Single Swaps in a Minibinder for a Fungal Thioesterase Domain Protein

The target is a thioesterase domain-containing protein from Pucciniales, the rust fungi.

Target sequence: MKILSARPDGLIHARLPITNHNLNRLGSVHGGLISSIIDTCGSLSLSAKGLWMTGVSTDIHVSYLRPAGKEGSSIDIEAKVESMGKTLAYTSVFLRDPVTGKLLARGSHTKFIAPSVGHSMNVKFDETGENIIEGKMPNDVDIKN

Starting binder sequence: GITIEAEIPDRENPGKYRFVKAAVVSDEGVESEEEEEEFFEEFQDTLAKTLLLALPANIRAGNASKPILVDVTYDPSQ

Structure prediction before any mutation:
């Protein structure tokens, strides 16, 4: 999976390449994988808004609209923040066919973020997303180990 | 395990980017459903933090409109 873009307003674009290992016996992407994408990418939209910890899922809804993909194709993923307060955040995730633009699946993901809002590692962006108002950037990419 | 790579500004070559291996999330010894859930949570947490490190780095380098590229691959060789 590739994260192709992320904006400070929480807009995420990603792409999942389809391999034979992602397919069920009917030749479409497993529903469990679709649900995992919605879970993960909803949380990533909150990360892009500056949350170091993306909170706890309280509700995830998934609608499987069309059979997803064939081997050698991809799925386009769009995630966005619909609303973010001090206690709850609401995200949406959309999975589309990259050639036809047809919606394959959609979901909503509600997160309890109250413990996350005051985290010392959080980043605050200005209204345009062009500048960082508050927060320090950690050491470059040494978060492993 | 899962390898997470990010494209970040190259401080030694201004205006250029480089890929760095930001993290490896190991699935070595994962056998139970509980261990699979813990592995998935670690992966999600690590990916979210990687994104929040890469995005501010891009903005501080003056490239706020540039896409962030994060690559997530599974490597069974761990």
């Amino acid at each position: 999976m590739k994260i192709l873009s992320a904006r400070p307003d929480g807009l995420i674009h990603a792409r999942l390449p389809i391999t034979n290992h992602n397919l069920n016996r009917l030749g479409s992407v497993h529903g469990g994988l679709i649900s995992s994408i919605i879970d993960t990418c909803g949380s990533l939209s909150l990360s892009a808004k500056g949350l170091w910890m993306t909170g706890v899922s309280t509700d995830i809804h998934v609608s499987y609209l069309r059979p997803a993909g064939k081997e050698g194709s991809s799925i386009d993923i769009e995630a966005k923040v619909e609303s973010m307060g001090k206690t709850l955040a609401y995200t949406s995730v959309f999975l589309r066919d990259p050639v036809t633009g047809k919606l394959l699946a959609r979901g909503s993901h509600t997160k309890f973020i109250a413990p996350s809002v005051g985290h010392s590692m959080n980043v605050k962006f200005d209204e345009t997303g062009e500048n960082i108002i508050e927060g320090k950037m950690p050491n470059d990419v040494d978060i492993k180990n | 395990g899962i390898t997470i790579e990010a494209e970040i500004p190259d401080r030694e070559n201004p205006g250029k980017y480089r890929f760095v291996k930001a993290a490896v999330v190991s699935d070595e010894g994962v056998e139970s459903e509980e261990e699979e859930e813990e592995f998935f949570e670690e992966f999600q947490d690590t990916l979210a933090k990687t994104l929040l490190l890469a995005l501010p780095a891009n903005i501080r380098a003056g490239n706020a409109s540039k896409p962030i590229l994060v690559d997530v691959t599974y490597d069974p060789s761990q």

Every structure and every binding effect described here is a computed prediction; nothing has been measured in a laboratory.

Trial 1. The swap is I59L, in the binder's first helix. The variant's affinity for the target is estimated to be close to that of the incumbent, here the starting design. Ile59 packs against the target's Phe125 and Asn131. Leu59 keeps Phe125, gives up Asn131 and reaches the target's Pro8 and Gly129, while the whole pose shifts. The binder's Asn58 side chain gains a hydrogen bond to the backbone of target Ala6, but binder Ile8 loses Val141 and binder Pro56 loses Val123. The two side chains are equally greasy and equal in size, so the gains and losses may simply offset each other. The starting design remains the incumbent.

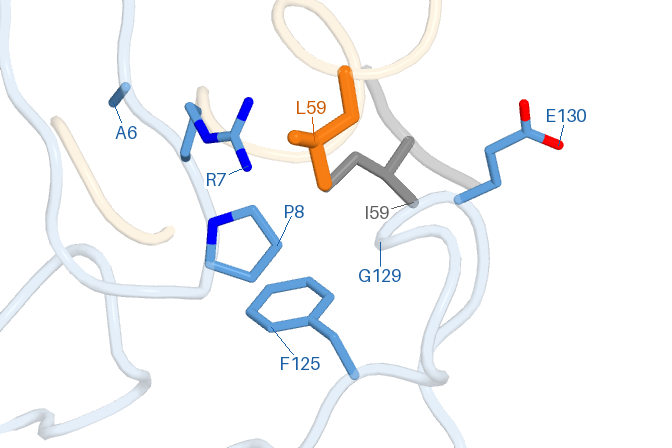
Close-up of I59L with the old binder laid onto the new pose, the old side chain in gray, the new one in orange, and target residues Ala6, Arg7, Pro8, Phe125, Gly129 and Glu130 in blue. The close-ups each come from a single predicted structure, whose polar contacts are dashed; a bond that most other predictions lack is treated as absent in the text.

Trial 2. The swap is F40D, also in the first helix. F40D on the target: probable impairment, and a large one. In the incumbent, Phe40 lays its aromatic ring against the target's Ser36. With aspartate there, the model no longer settles on a dependable placement of the binder, so no new contacts can be read. A likely reason is the exchange of a large nonpolar side chain for a small, negatively charged one, which cannot replace the lost packing. Phe40 stays.

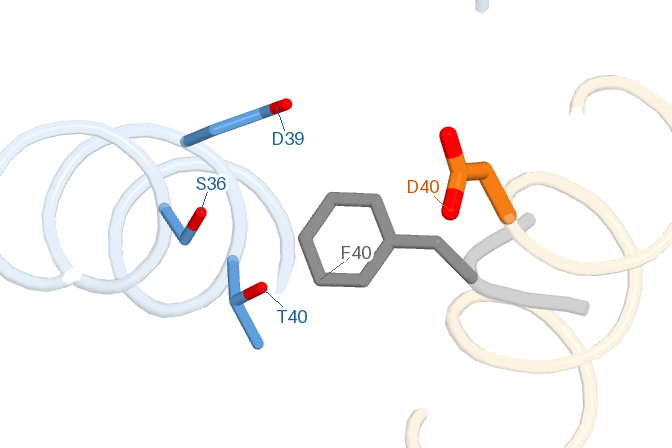
Close-up of F40D beside target residues Ser36, Asp39 and Thr40.

Trial 3. The swap is K49L, further along the same helix. What K49L does to binding is, by prediction, weaken it severely. Lys49 rests against the target's Trp52, and the leucine variant yields no trustworthy pose to compare. Leucine is greasier, yet it is shorter and carries no charge. One inference is that a long, positively charged side chain suits the face of the tryptophan's aromatic ring better. Lys49 stays.

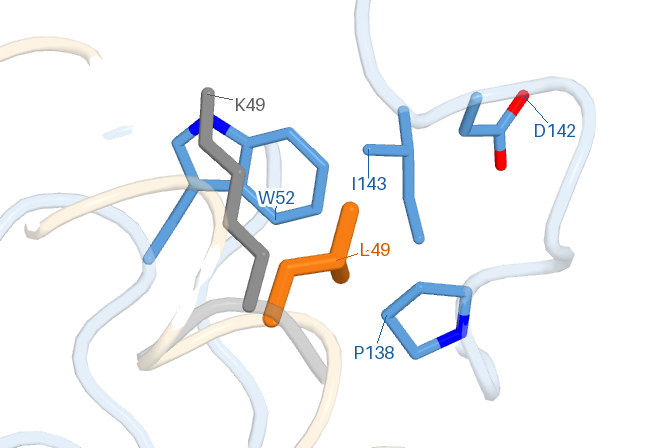
Close-up of K49L beside target residues Trp52, Pro138, Asp142 and Ile143.

Trial 4. The swap is A23S, in the binder's second strand. The variant's affinity is estimated to be far lower than that of the incumbent. Ala23 makes only a marginal contact with the target's Lys144, and the serine variant has no reliable predicted pose. The swap adds just one hydroxyl group, and so slight a contact does not explain so large a loss. The cause may lie within the binder itself, but the contacts cannot show that. Ala23 stays.

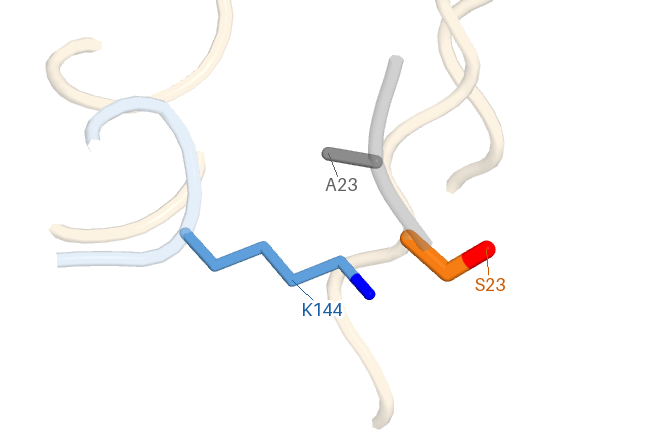
Close-up of A23S beside target residue Lys144.

Trial 5. The swap is L47M, in the first helix. L47M on the target: probable impairment, of a plain rather than drastic kind. Leu47 packs on the target's Leu44. Met47 holds that contact and adds the target's Ile3, so on paper it touches more of the surface. The contacts therefore do not explain the loss, and they show that an extra neighbor does not guarantee a better prediction. Leu47 stays.

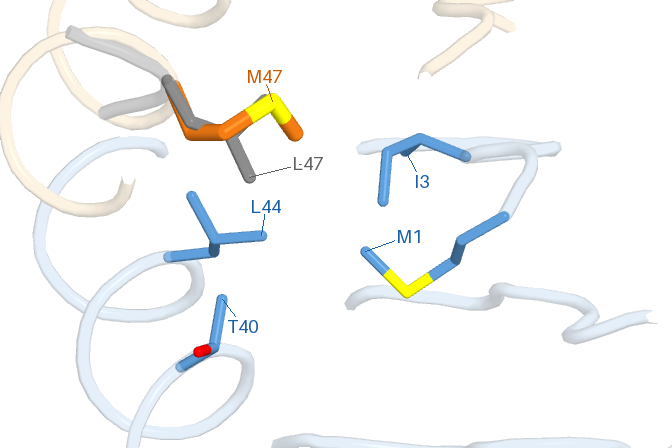
Close-up of L47M beside target residues Met1, Ile3, Thr40 and Leu44.

Trial 6. The swap is L51Y, one turn further along the first helix. What L51Y does to binding is, by prediction, weaken it greatly. Leu51 sits among the target's Ala6, Leu44 and Ala48, a nonpolar patch with two very small residues in it. With tyrosine, the model finds no dependable pose. Tyrosine is bulkier and brings a polar hydroxyl, so it probably fits poorly where a compact, greasy side chain fits well. Leu51 stays.

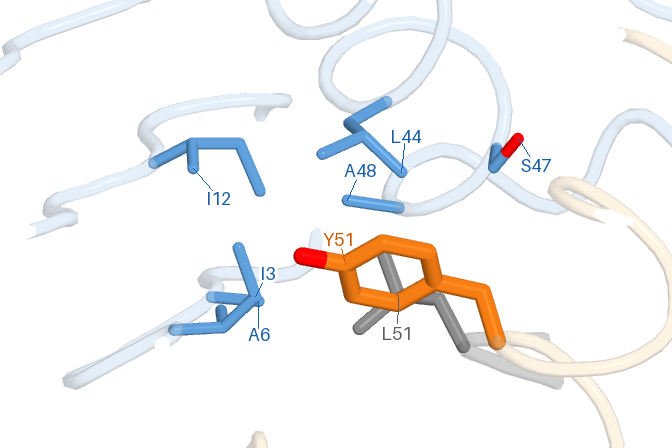
Close-up of L51Y beside target residues Ile3, Ala6, Ile12, Leu44, Ser47 and Ala48.

Trial 7. The swap is D71R, in the binder's third strand. The variant's affinity is estimated to be lower than that of the incumbent. Asp71 packs on the target's Lys2 and forms a salt bridge with it. Arg71 still packs on Lys2, but the salt bridge is gone. The likely reason is charge: an attractive pair of opposite charges becomes two positive charges side by side. Asp71 stays.

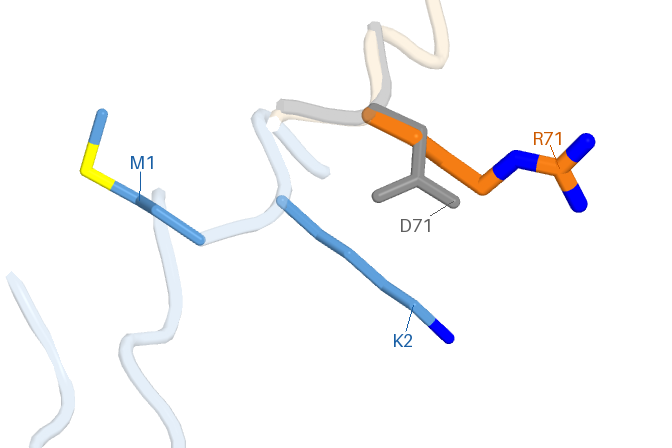
Close-up of D71R beside target residues Met1 and Lys2.

Trial 8. The swap is L47I, a return to the helix position tried in Trial 5. L47I on the target: probable impairment, much heavier than methionine's. Leu47 packs on the target's Leu44, while the isoleucine variant gives no pose worth reading. Leucine and isoleucine match in size and polarity and differ only in where the side chain branches, so shape is the likeliest reason. Leu47 stays, and the starting design is still the incumbent.

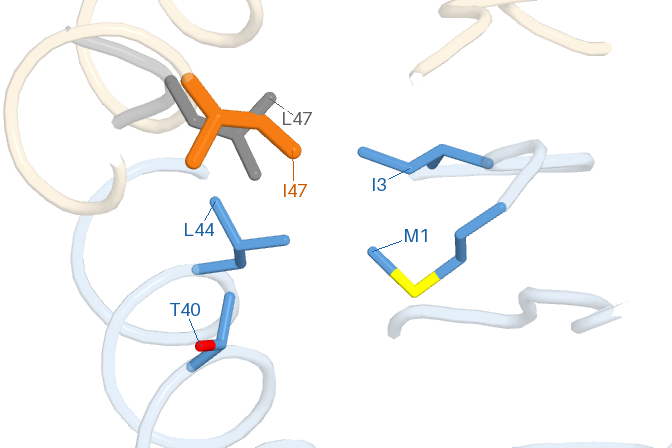
Close-up of L47I beside target residues Met1, Ile3, Thr40 and Leu44.

Trial 9. The swap is I68V, in the loop just before the third strand. What I68V does to binding is, by prediction, strengthen it. Ile68 only grazes the target's Ile3, Leu4, Ser5 and Ala6. Val68 packs on Ala6, and its backbone hydrogen-bonds with the backbone of Ser5. The price is the salt bridge between binder Asp71 and target Lys2. Perhaps the smaller side chain lets this stretch sit closer to the target. I68V is carried forward, and the design bearing it is the new incumbent.

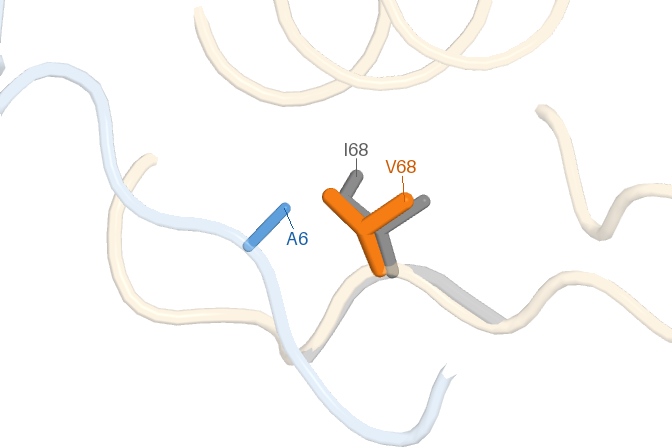
Close-up of I68V beside target residue Ala6.

Trial 10. The swap is P56V, in the first helix, added to I68V. The variant's affinity is estimated to be higher than that of the incumbent. Pro56 packs on the target's Val123; Val56 keeps that contact and adds Ile132 and Met137. Nearby, binder Leu51 gains the target's Ile3 and Ile12, and binder Leu52 trades Val123 for Met137. Binder Asp71 loses its remaining packing on Lys2. A plausible reason is that proline, unlike valine, has no backbone N-H to offer the helix's hydrogen bonding. The incumbent now carries I68V/P56V.

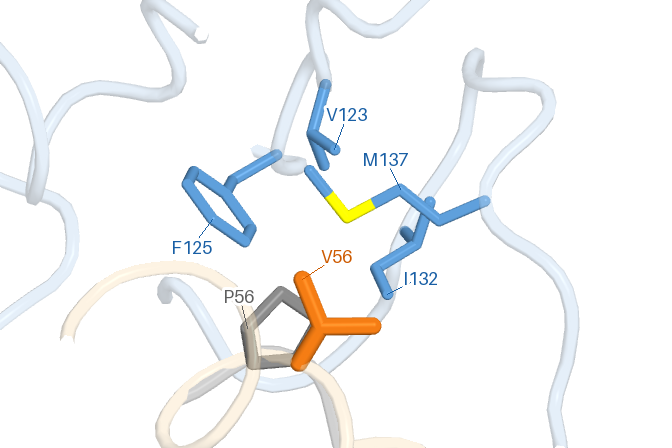
Close-up of P56V beside target residues Val123, Phe125, Ile132 and Met137.

Trial 11. The swap is V68I, which restores the original loop residue while keeping Val56. V68I on the target: probable impairment. Ile68 retains both the backbone hydrogen bond with Ser5 and the packing on Ala6, so its own contacts do not account for the loss. The changes lie elsewhere: binder Leu51 loses the target's Ile3, Ile12 and Ala48, while binder Asp71 packs on Lys2 again. The bulkier isoleucine may disturb the fit at a distance. Val68 stays.

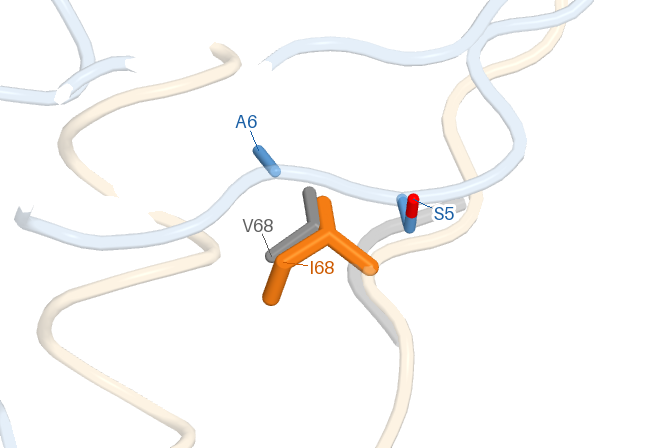
Close-up of V68I beside target residues Ser5 and Ala6.

Trial 12. The swap is V56A, at the helix position changed in Trial 10. What V56A does to binding is, by prediction, leave it about as it is. Val56 packs on the target's Val123, Ile132 and Met137, whereas Ala56 merely brushes Ile132. Binder Leu52 moves from Met137 back to Val123, binder Asp71 regains packing on Lys2, and binder Arg60 loses its hydrogen bond to Asn139. Valine's extra packing thus seems to matter little, which fits the idea that much of the gain in Trial 10 comes from removing proline. Val56 stays.

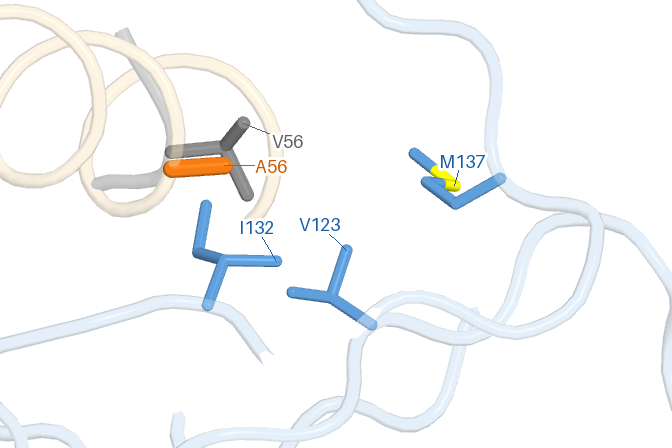
Close-up of V56A beside target residues Val123, Ile132 and Met137.

Trial 13. The swap is V72A, in the third strand. The variant's affinity is estimated to be close to that of the incumbent. Val72 packs on the target's Met1 and shares a backbone-to-backbone hydrogen bond with it. Ala72 loses the packing but keeps the hydrogen bond. Since the backbone link survives the trimming, it may be the more important part of this contact. Val72 stays.

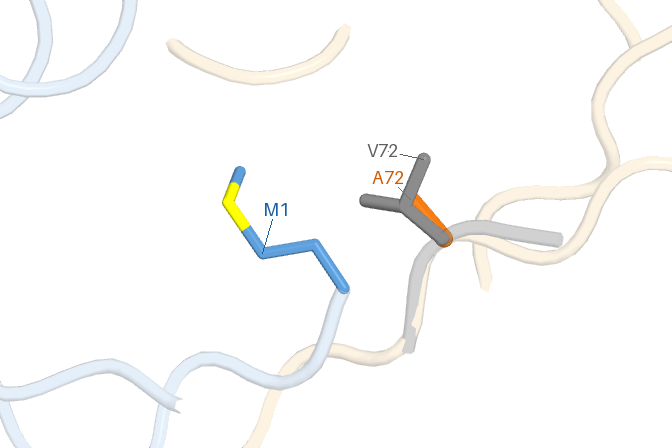
Close-up of V72A beside target residue Met1.

Trial 14. The swap is V72I, the same position made larger instead of smaller. V72I on the target: probable wash. Ile72 keeps the backbone hydrogen bond and the packing on Met1, and it adds packing on the target's Ile3. The added nonpolar contact brings no predicted benefit, in line with a position where side-chain size counts for little. Val72 stays.

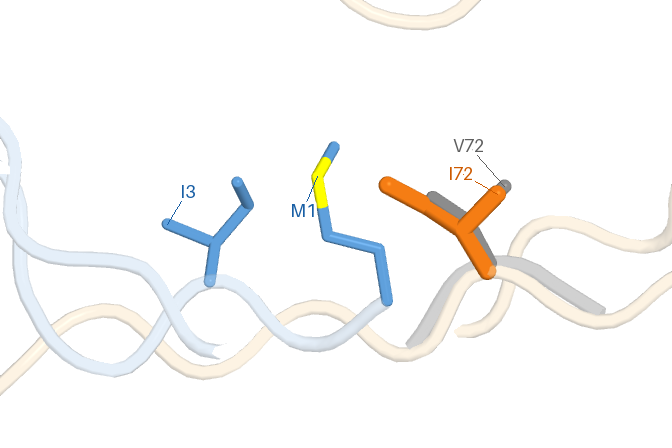
Close-up of V72I beside target residues Met1 and Ile3.

Trial 15. The swap is V70L, also in the third strand. What V70L does to binding is, by prediction, weaken it. Leu70 matches Val70 in its own contacts, packing on the target's Ile3 and pairing with it backbone to backbone. Elsewhere the binder gains an Arg18 salt bridge with Asp140, Leu53 packing on Pro138 and Asp71 packing on Lys2. It loses Leu51's packing on Ile3 and Arg60's hydrogen bond to Asn139. This mixed balance does not explain the result. Val70 stays.

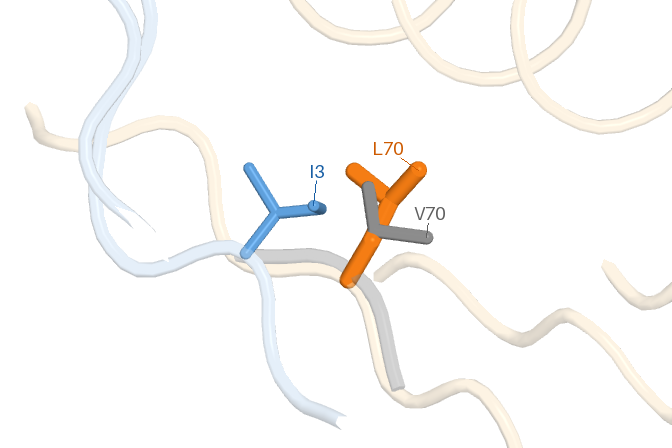
Close-up of V70L beside target residue Ile3.

Trial 16. The swap is L47F, in the first helix, now tested alongside Val56 and Val68. The variant's affinity is estimated to be close to that of the incumbent. Leu47 packs on the target's Leu44. Phe47 keeps that contact and spreads over Met1, Ile3 and Thr40, while binder Leu51 loses Ile12. The broad aromatic ring is evidently tolerated, but its wider reach earns nothing in the prediction. Leu47 stays.

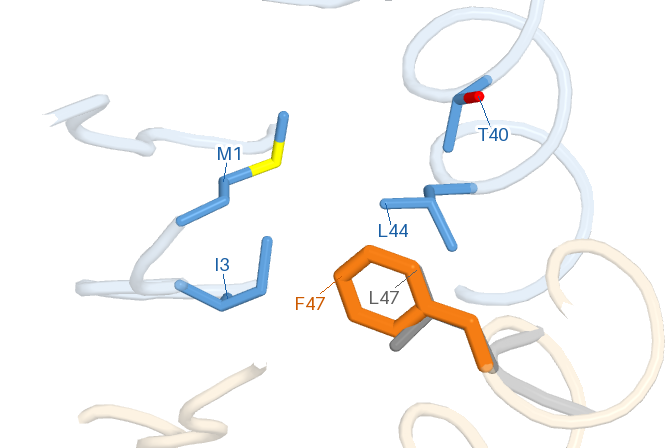
Close-up of L47F beside target residues Met1, Ile3, Thr40 and Leu44.

The best design overall is therefore the starting sequence with I68V/P56V, and its predicted binding is far better than that of the start.

Final binder sequence: GITIEAEIPDRENPGKYRFVKAAVVSDEGVESEEEEEEFFEEFQDTLAKTLLLALVANIRAGNASKPVLVDVTYDPSQ

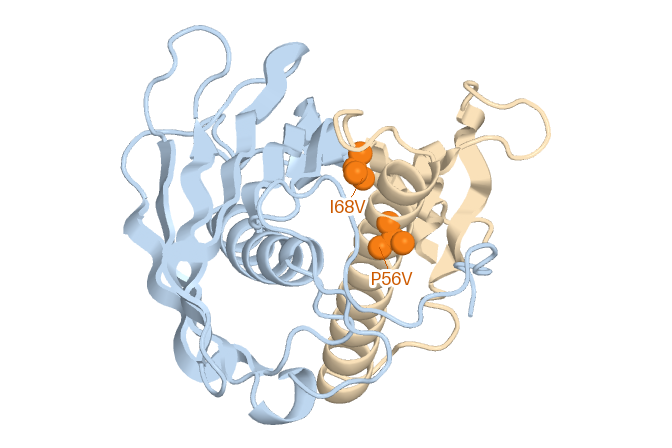
The whole final complex, with the target in pale blue, the binder in pale orange, and the side chains that differ from the start shown as orange spheres.

What this target wants from a binder, as far as these predictions go, is a greasy helix with a well-paired strand beside it. On the helix, the predictions favor a compact nonpolar residue at 51, facing the target's Ala6, Leu44 and Ala48, and an aromatic residue rather than an acidic one at 40, against Ser36. They favor lysine over leucine at 49, beside Trp52. Position 47 favors leucine, with phenylalanine about equal; methionine and especially isoleucine are best avoided, though those two were tried only in the starting background. Position 56 favors valine or alanine over proline, and position 59 accepts isoleucine or leucine.

Along the edge formed by the target's Met1 to Ser5, backbone pairing is the common thread. Valine is favored at 68 and 70, even though isoleucine and leucine there can make the same direct contacts. Position 72 tolerates alanine, valine or isoleucine. At 71, beside Lys2, arginine is disfavored, but the aspartate salt bridge is not essential, since the best design does without it. Alanine is favored at 23, for reasons the contacts leave open. The broader lesson is that adding contacts does not reliably improve the prediction: side-chain shape, charge and the effect on neighboring residues need weighing too.